# Changing a minibinder against F1845 fimbrial protein

The target is the F1845 fimbrial protein of Escherichia coli.

Target sequence: TFQASGTTGITTLTVTEECRVQVGNVTATLARSKLKDDTAIGVIGVTALGCNGLQAALQADPDNYDATNLYMTSRNHDKLNVKLKATDGSSWTYGNGVFYKTEGGNWGGHVGISVDGNQTDKPTGEYTLNLTGGYWTN

Starting binder sequence: DLDKFKALLNYDNKAAKDFIKFLESKGLKLEVKDNIVTFYLSEDFTMSMTKSDLYLLRVSIAASYNGFDFDKNPDITAEEVFNLLVEMAQ

The two are predicted to dock like this:
């Protein structure tokens, strides 16, 4: 007969969506006098793999948006308003801190970051924007 | 081909170095220091990224252009990255 004399082993399976969105990083230095509407700040590569029927999305950190604006944030809590644009002809929508592709599926291309409105009066310093890759569902 | 695209997302240092040489050969002003590529886009505008982020940018654009069919000429995607960087400098 079976005589229990050992430990119990546990097998755990985590089942996830295969959709993975990779987001590049970029750093820029730009003179304050250049902080005018549409001035380019940087560009990042973005890929979405395994996203059949799922809309690729970039979510800004809560410290980078409010009800009205998307912005880069300094350590002193200064805000530099920015806008995102996929410049490869694909259609994306921005709302409430999320920039998401309107059509689902795998995608590769680039997202540009530019100044939103003239802001040459902003304090000098280091501003950051944190974007996390993911997907959007309705 | 999705499998080929997944393989390309693995960082390839030789491909990244070759791409940097291509950008320099086209006249783009850049400096490489400790895996950071700095582009001098204009007197008051510099942009930096790691070799890995630059590689991701190139592969991302290649995927967009080729629709995940990587039998096409890869030199076209390198030229597209160059043109993007030049446009940003203006």
């Amino acid at each position: 007969t079976f005589q229990a004399s050992g430990t119990t082993g546990i097998t755990t399976l985590t089942v996830t969506e295969e959709c993975r969105v990779q987001v590049g990083n970029v750093t820029a230095t730009l003179a304050r006098s250049k902080l005018k509407d549409d001035t380019a700040i940087g560009v990042i590569g973005v890929t979405a793999l395994g996203c059949n029927g799922l809309q690729a999305a970039l979510q800004a950190d809560p410290d980078n948006y409010d009800a009205t604006n998307l912005y880069m944030t300094s350590r002193n809590h200064d805000k530099l308003n920015v806008k995102l644009k996929a410049t490869d002809g694909s259609s994306w929508t921005y709302g409430n801190g999320v920039f998401y592709k309107t059509e689902g599926g795998n995608w590769g291309g680039h997202v540009g970051i530019s100044v939103d409105g003239n802001q040459t009066d902003k304090p000098t310093g280091e501003y950051t924007l944190n974007l996390t890759g993911g997907y959007w569902t309705n | 081909d999705l499998d080929k695209f997944k393989a390309l997302l693995n960082y390839d240092n030789k491909a990244a170095k070759d791409f940097i040489k291509f950008l320099e050969s086209k006249g783009l002003k850049l400096e490489v220091k400790d895996n950071i590529v700095t582009f001098y886009l204009s007197e008051d505008f510099t942009m930096s990224m790691t070799k890995s982020d630059l590689y991701l940018l190139r592969v991302s654009i290649a995927a967009s252009y080729n629709g995940f069919d990587f039998d096409k000429n890869p030199d076209i995607t390198a030229e597209e990255v160059f043109n993007l960087l030049v446009e940003m400098a203006q």

Nothing here is measured: both the structures and the effects on binding are computed predictions.

## Step 1: S64A

Binder S64, in helix 3, hydrogen-bonds to target D88 and the G108 backbone. Is the S64A variant a poorer binder than the starting design?

Result: Probably yes, the prediction suggests, so the start remains the current lead. Alanine only grazes the site, and losing the hydroxyl's bonds may be the cost.

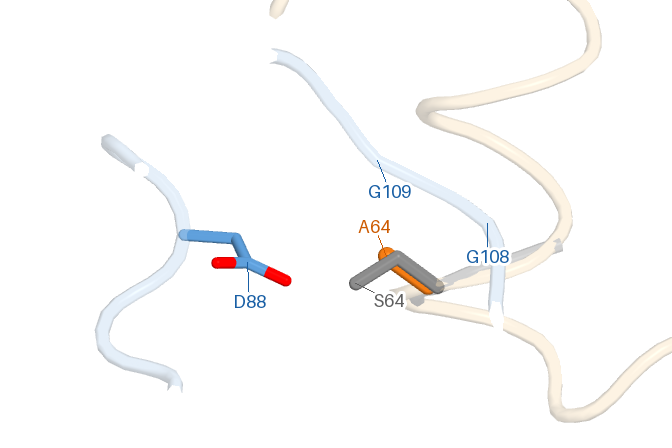
S64A beside target D88, G108 and G109, with the old side chain gray, the new one orange and target residues blue. These views use one predicted model apiece and draw its polar contacts as dashes; the text follows the consensus of the predictions, so the two can differ.

## Step 2: F45Q

Binder F45, in strand 3, rests against target L30, A40 and I41. Is F45Q positive, negative or null for affinity?

Result: Negative, as predicted, and the change is dropped. Glutamine keeps target L30 and bonds to the A40 backbone but loses I41. A polar amide probably covers this hydrophobic patch less well.

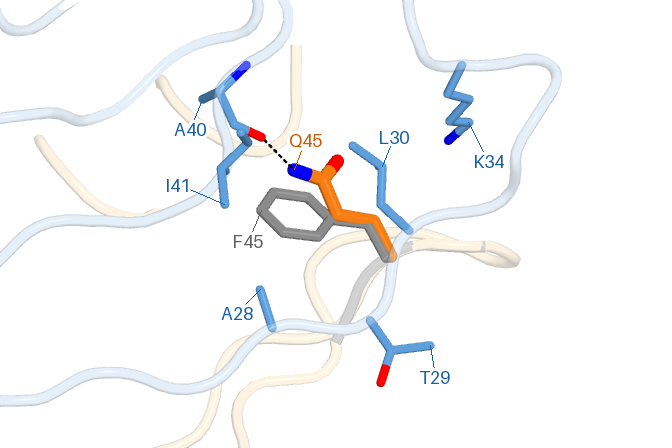
F45Q near target L30, A40 and I41.

## Step 3: L2H and M49W

Binder L2 (helix 1) brushes target L49 and N106, while binder M49 (strand 3) grazes target N25, V26 and V43. Would L2H with M49W bind more weakly or more strongly?

Result: Neither; predicted binding is roughly equal, and the current lead stays. Histidine remains peripheral. Tryptophan meets target V26 and V43, bonding to the latter's backbone, but losses elsewhere may offset this.

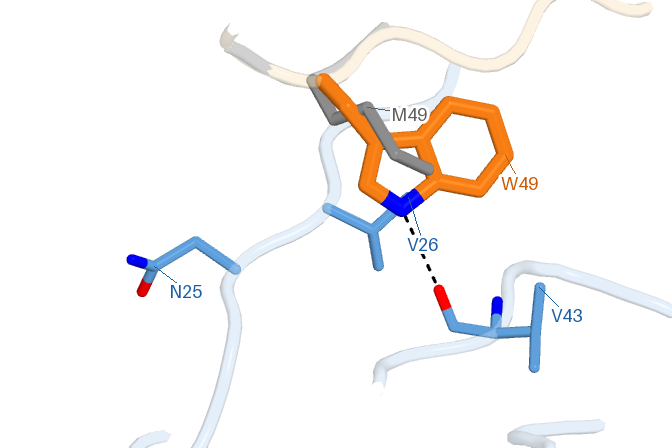
M49W beside target N25, V26 and V43.

## Step 4: F5Y, S60A and A63I

Binder F5 (helix 1) contacts target T47 and L49. In helix 3, S60 lies against target G45 and G109 and bonds to the V46 backbone, while A63 skims target G108. Which direction does binding move with F5Y, S60A and A63I?

Result: Upward, by prediction, and all three are carried forward. Binder A60 keeps both glycine contacts and its backbone bond to target G109, I63 settles onto target G108, and Y5 has no steady partner. Nonpolar side chains may suit this flat, glycine-rich surface, though this step cannot apportion credit.

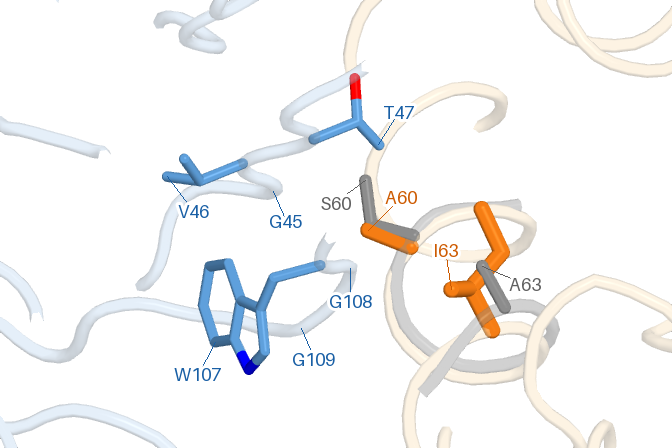
S60A and A63I near target G45, G108 and G109.

## Step 5: S64A

In the new lead, binder S64 makes only a backbone hydrogen bond with target G108. Is the S64A variant a poorer binder here?

Result: No, it is predicted to be equivalent, and serine stays. Alanine barely reaches target G108 and G109. Unlike in step 1, the hydroxyl has no target partner to lose, which may explain the tolerance.

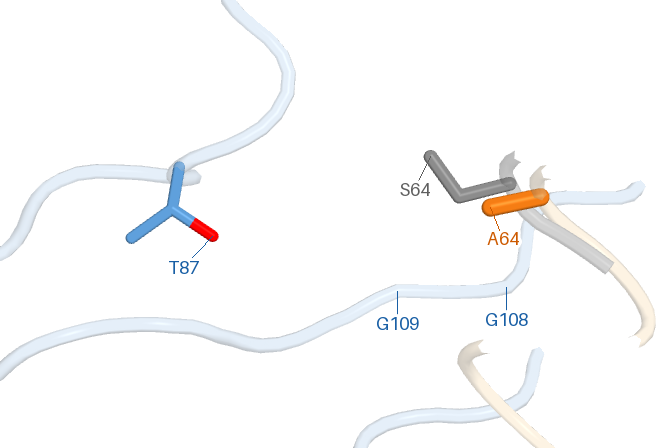
S64A near target T87, G108 and G109.

## Step 6: L84Y

Binder L84, in helix 4, touches target V43 and H110. Does L84Y rate as positive, negative or null for affinity?

Result: Null, by prediction, so leucine stays. Tyrosine keeps both contacts and adds target T87, suggesting room for a ring but little reward.

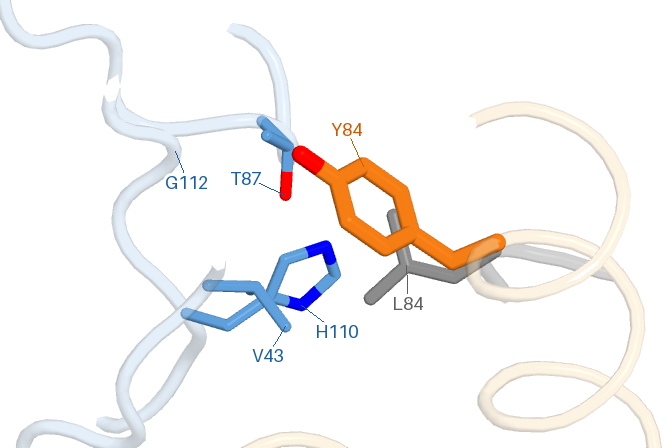
L84Y beside target V43, T87 and H110.

## Step 7: F45E

Binder F45 now leans on target L30 and I41. Would the F45E variant bind more weakly or more strongly?

Result: More weakly, as modelled, and it is discarded. Glutamate forms a salt bridge with target K34 but leaves I41, and binder D44 loses its backbone bond to target A31. As with glutamine, a polar interaction seems a poor trade for hydrophobic packing.

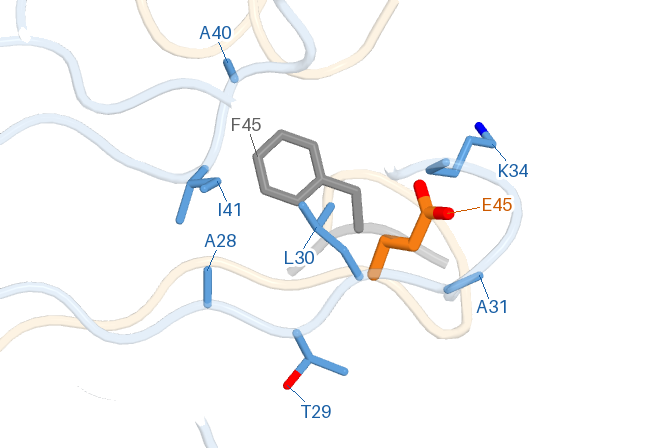
F45E near target L30, K34 and I41.

## Step 8: F68Y

Binder F68, in a loop, sits against target N106. Which way does binding move with F68Y?

Result: Nowhere; predicted binding stays flat, and phenylalanine remains. Tyrosine adds a hydrogen bond to target N106, perhaps worth little because water can supply the same bond.

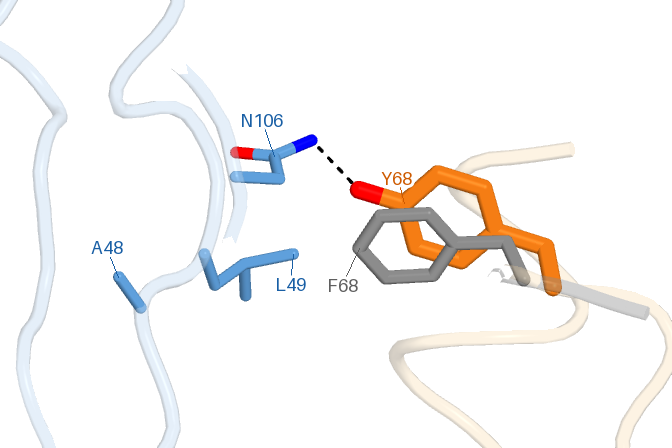
F68Y near target A48, L49 and N106.

## Step 9: A60S

Binder A60 fits against target G45 and G109. Is the A60S variant a poorer binder than the current lead?

Result: Yes, it is predicted to be poorer, so alanine stays. Serine bonds to the target G109 backbone, but binder L56 and L57 lose target G45. This lone reversal suggests that S60A contributes in step 4, perhaps by letting helix 3 sit more snugly.

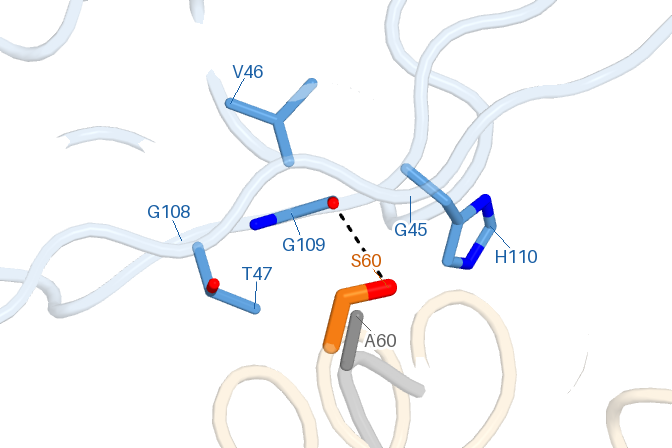
A60S beside target G45, V46 and G109.

## Step 10: D44F, T46N and A60S

Binder D44 (loop) and T46 (strand 3) make backbone bonds with target A31 and T29, respectively, and A60 touches target G45 and G109. Are D44F, T46N and A60S together positive, negative or null?

Result: Negative for predicted affinity, and none is kept. The backbone bonds survive, F44 adds target K34, and S60 bonds to the target V46 backbone but leaves G45. Given step 9, serine could explain the decline; the other changes remain unresolved.

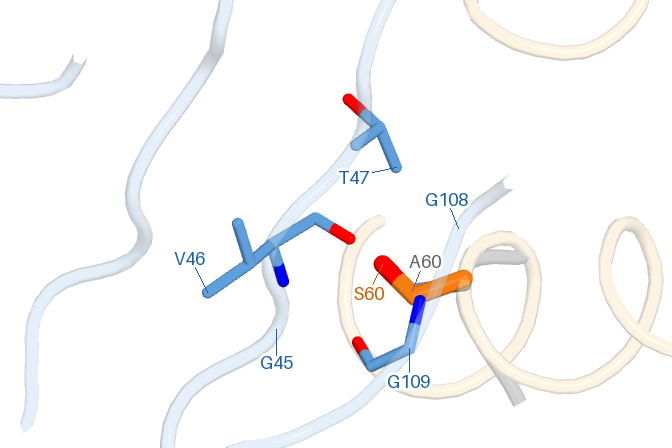
A60S near target G45, V46 and G109.

## Step 11: L9S, L57I and I61Q

Binder L9 (helix 1) covers target T47 and L49. In helix 3, L57 meets target V43 and G45, and I61 meets target H110. Would a variant with L9S, L57I and I61Q bind more weakly or more strongly?

Result: Far more weakly, by prediction, and all are dropped. The binder can no longer be placed reliably. Turning two hydrophobic contacts polar is a plausible cause, though no single change can be blamed.

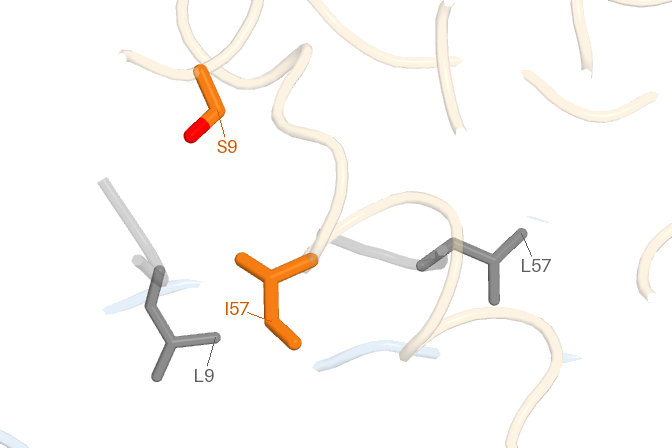
L57I and L9S, with the old binder overlaid on the new pose and no target residue close enough to draw.

## Step 12: F68Y and E80R

Binder F68 touches target N106, while binder E80 (helix 4) has no lasting target contact. Which direction does binding move with F68Y and E80R?

Result: Predicted binding stays level, and neither is adopted. Neither new residue engages the target steadily, which suggests the tyrosine bond of step 8 is dispensable.

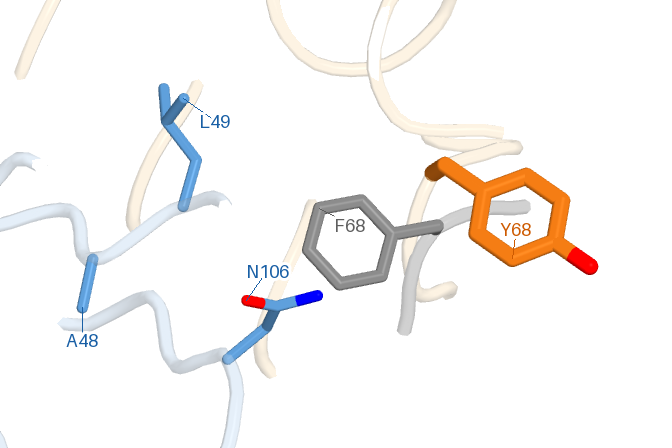
F68Y alongside target A48, L49 and N106.

## Step 13: L8M and L84I

Binder L8 (helix 1) has no steady target partner, and L84 contacts target V43 and H110. Do L8M and L84I make a poorer binder?

Result: No, it is predicted to be slightly better and becomes the current lead. M8 stays off the target and I84 keeps the same partners, so the contacts do not explain the gain.

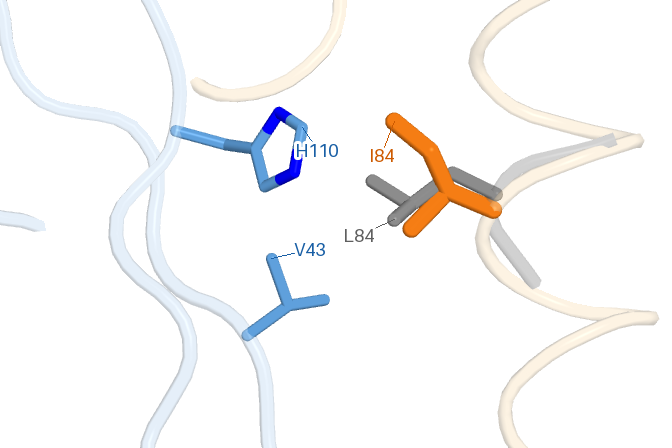
L84I beside target V43 and H110.

## Step 14: D53R

Binder D53, in helix 3, nestles against target G24 and N25 and hydrogen-bonds to N25. Is D53R positive, negative or null for affinity?

Result: Strongly negative, as computed, so aspartate stays. No dependable binding arrangement emerges. Long, positive arginine probably cannot replace a short hydrogen-bond acceptor at the target's backbone.

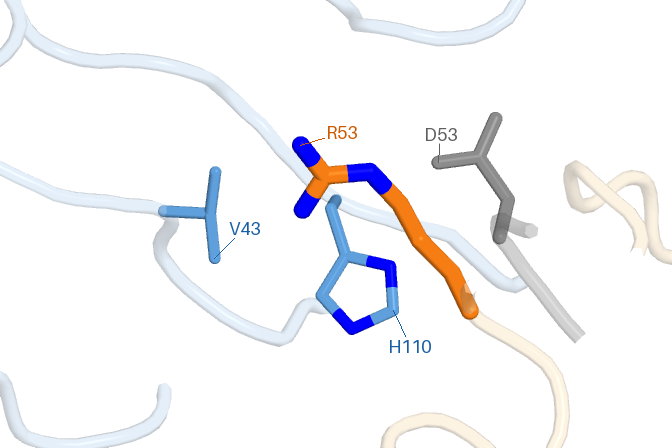
D53R with target V43 and H110, the old binder overlaid on the new pose.

## Step 15: A60Q

Binder A60 still rests on target G45 and G109. Would the A60Q variant bind more weakly or more strongly?

Result: Much more weakly, by prediction, and alanine remains. Glutamine adds hydrogen bonds to target V46 and T47, yet binder Y5 and L9 lose target L49, and D53 loses target G24. Its bulk may disturb the wider fit.

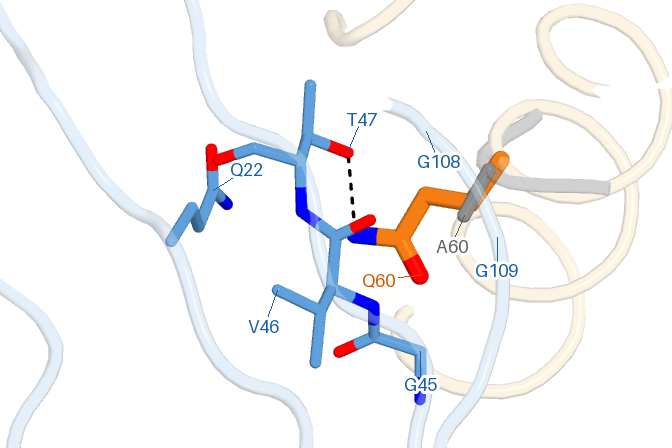
A60Q near target G45, V46, T47 and G109.

## Step 16: L85F

Binder L85, in helix 4, only just reaches target V43. Which way does binding move with L85F?

Result: Slightly upward, as modelled, and the change joins the current lead. Phenylalanine makes full contact with target V43, probably because its larger ring closes a gap.

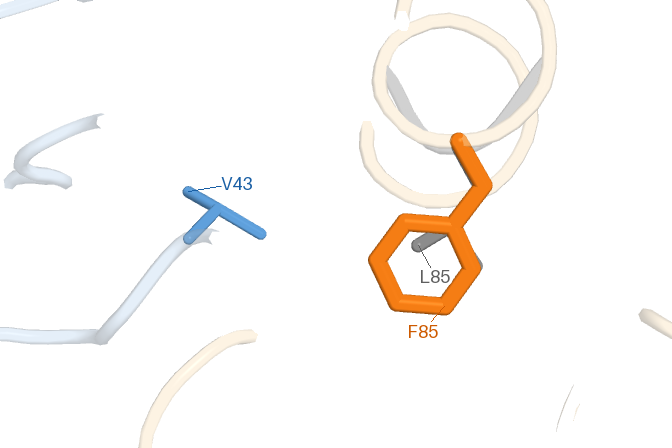
L85F beside target V43.

## Step 17: D53Q and A60L

Binder D53 touches target G24 and bonds to the N25 backbone, while binder A60 lies on target G45 and G109. Is the variant with D53Q and A60L a poorer binder?

Result: Yes, far poorer by prediction, and both are discarded. Its placement on the target is uncertain. Larger side chains may fit neither site, echoing steps 14 and 15, but their effects are not separated here.

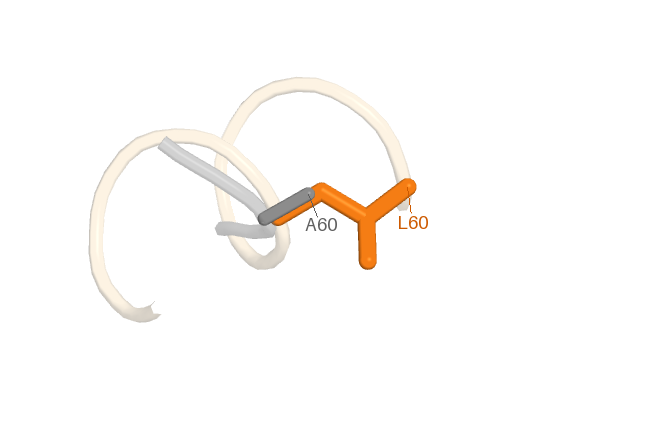
A60L, with the old binder overlaid on the new pose and no target residue near enough to draw.

## Step 18: L9Y and S64A

Binder L9 contacts target T47 and L49, and S64 now merely brushes target D88, G108 and G109. Do L9Y and S64A rate as positive, negative or null?

Result: Negative for predicted affinity, so neither is kept. Both retain their partners, while binder L2 loses target G50. Step 5 makes tyrosine the likelier cause, though the contacts offer no clear explanation.

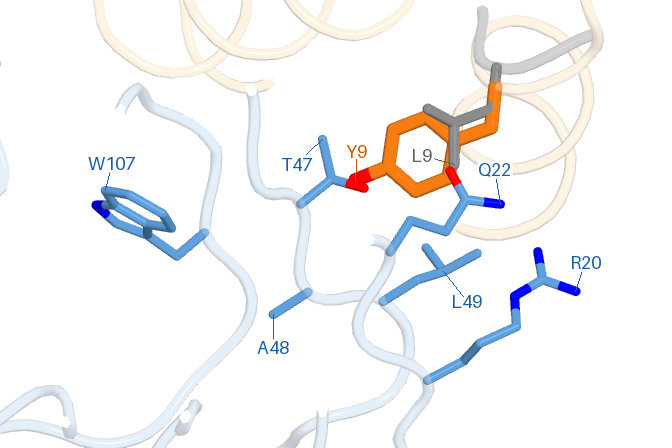
L9Y near target Q22, T47 and L49.

## Step 19: N13D, P74A and I76K

Binder N13 (helix 2), P74 and I76 (both helix 4) have no steady target contacts. Would N13D, P74A and I76K weaken or strengthen binding?

Result: Neither; predicted binding is roughly equal, and the current lead stands. The new residues also stay clear of the target, which probably explains this.

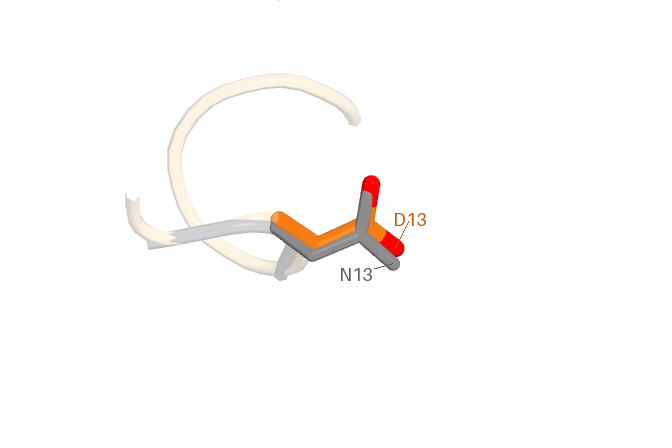
N13D, with no target residue close enough to draw.

## What does this target want from a binder?

The best design carries F5Y, L8M, S60A, A63I, L84I and L85F, and is predicted to bind far better than the start, with a confidently modelled interface.

Final sequence: DLDKYKAMLNYDNKAAKDFIKFLESKGLKLEVKDNIVTFYLSEDFTMSMTKSDLYLLRVAIAISYNGFDFDKNPDITAEEVFNIFVEMAQ

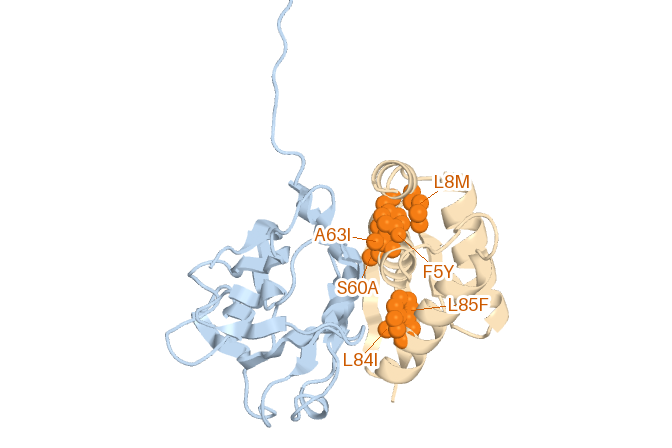
The final complex, with the target pale blue, the binder pale orange and side chains that differ from the start as orange spheres.

The predictions favor a binder whose backbone at 44, 46 and 48 pairs with target A31, T29 and T27. Alongside, hydrophobic F45 covers target L30 and I41.

In helix 3, they favor a small alanine at 60 against target G45 and G109, and a short aspartate at 53 bonding to the target N25 backbone. Nonpolar L56, L57, I61 and I63 complete that face. The favored design also surrounds target V43 with binder M47, I84, F85 and M88, and keeps binder L9 on target T47 and L49.

The predictions argue against glutamine or glutamate at 45, serine or bulkier residues at 60, and arginine at 53. Less certainly, they discourage making 9 and 61 polar. An extra hydrogen bond or salt bridge is not expected to help when it costs close packing.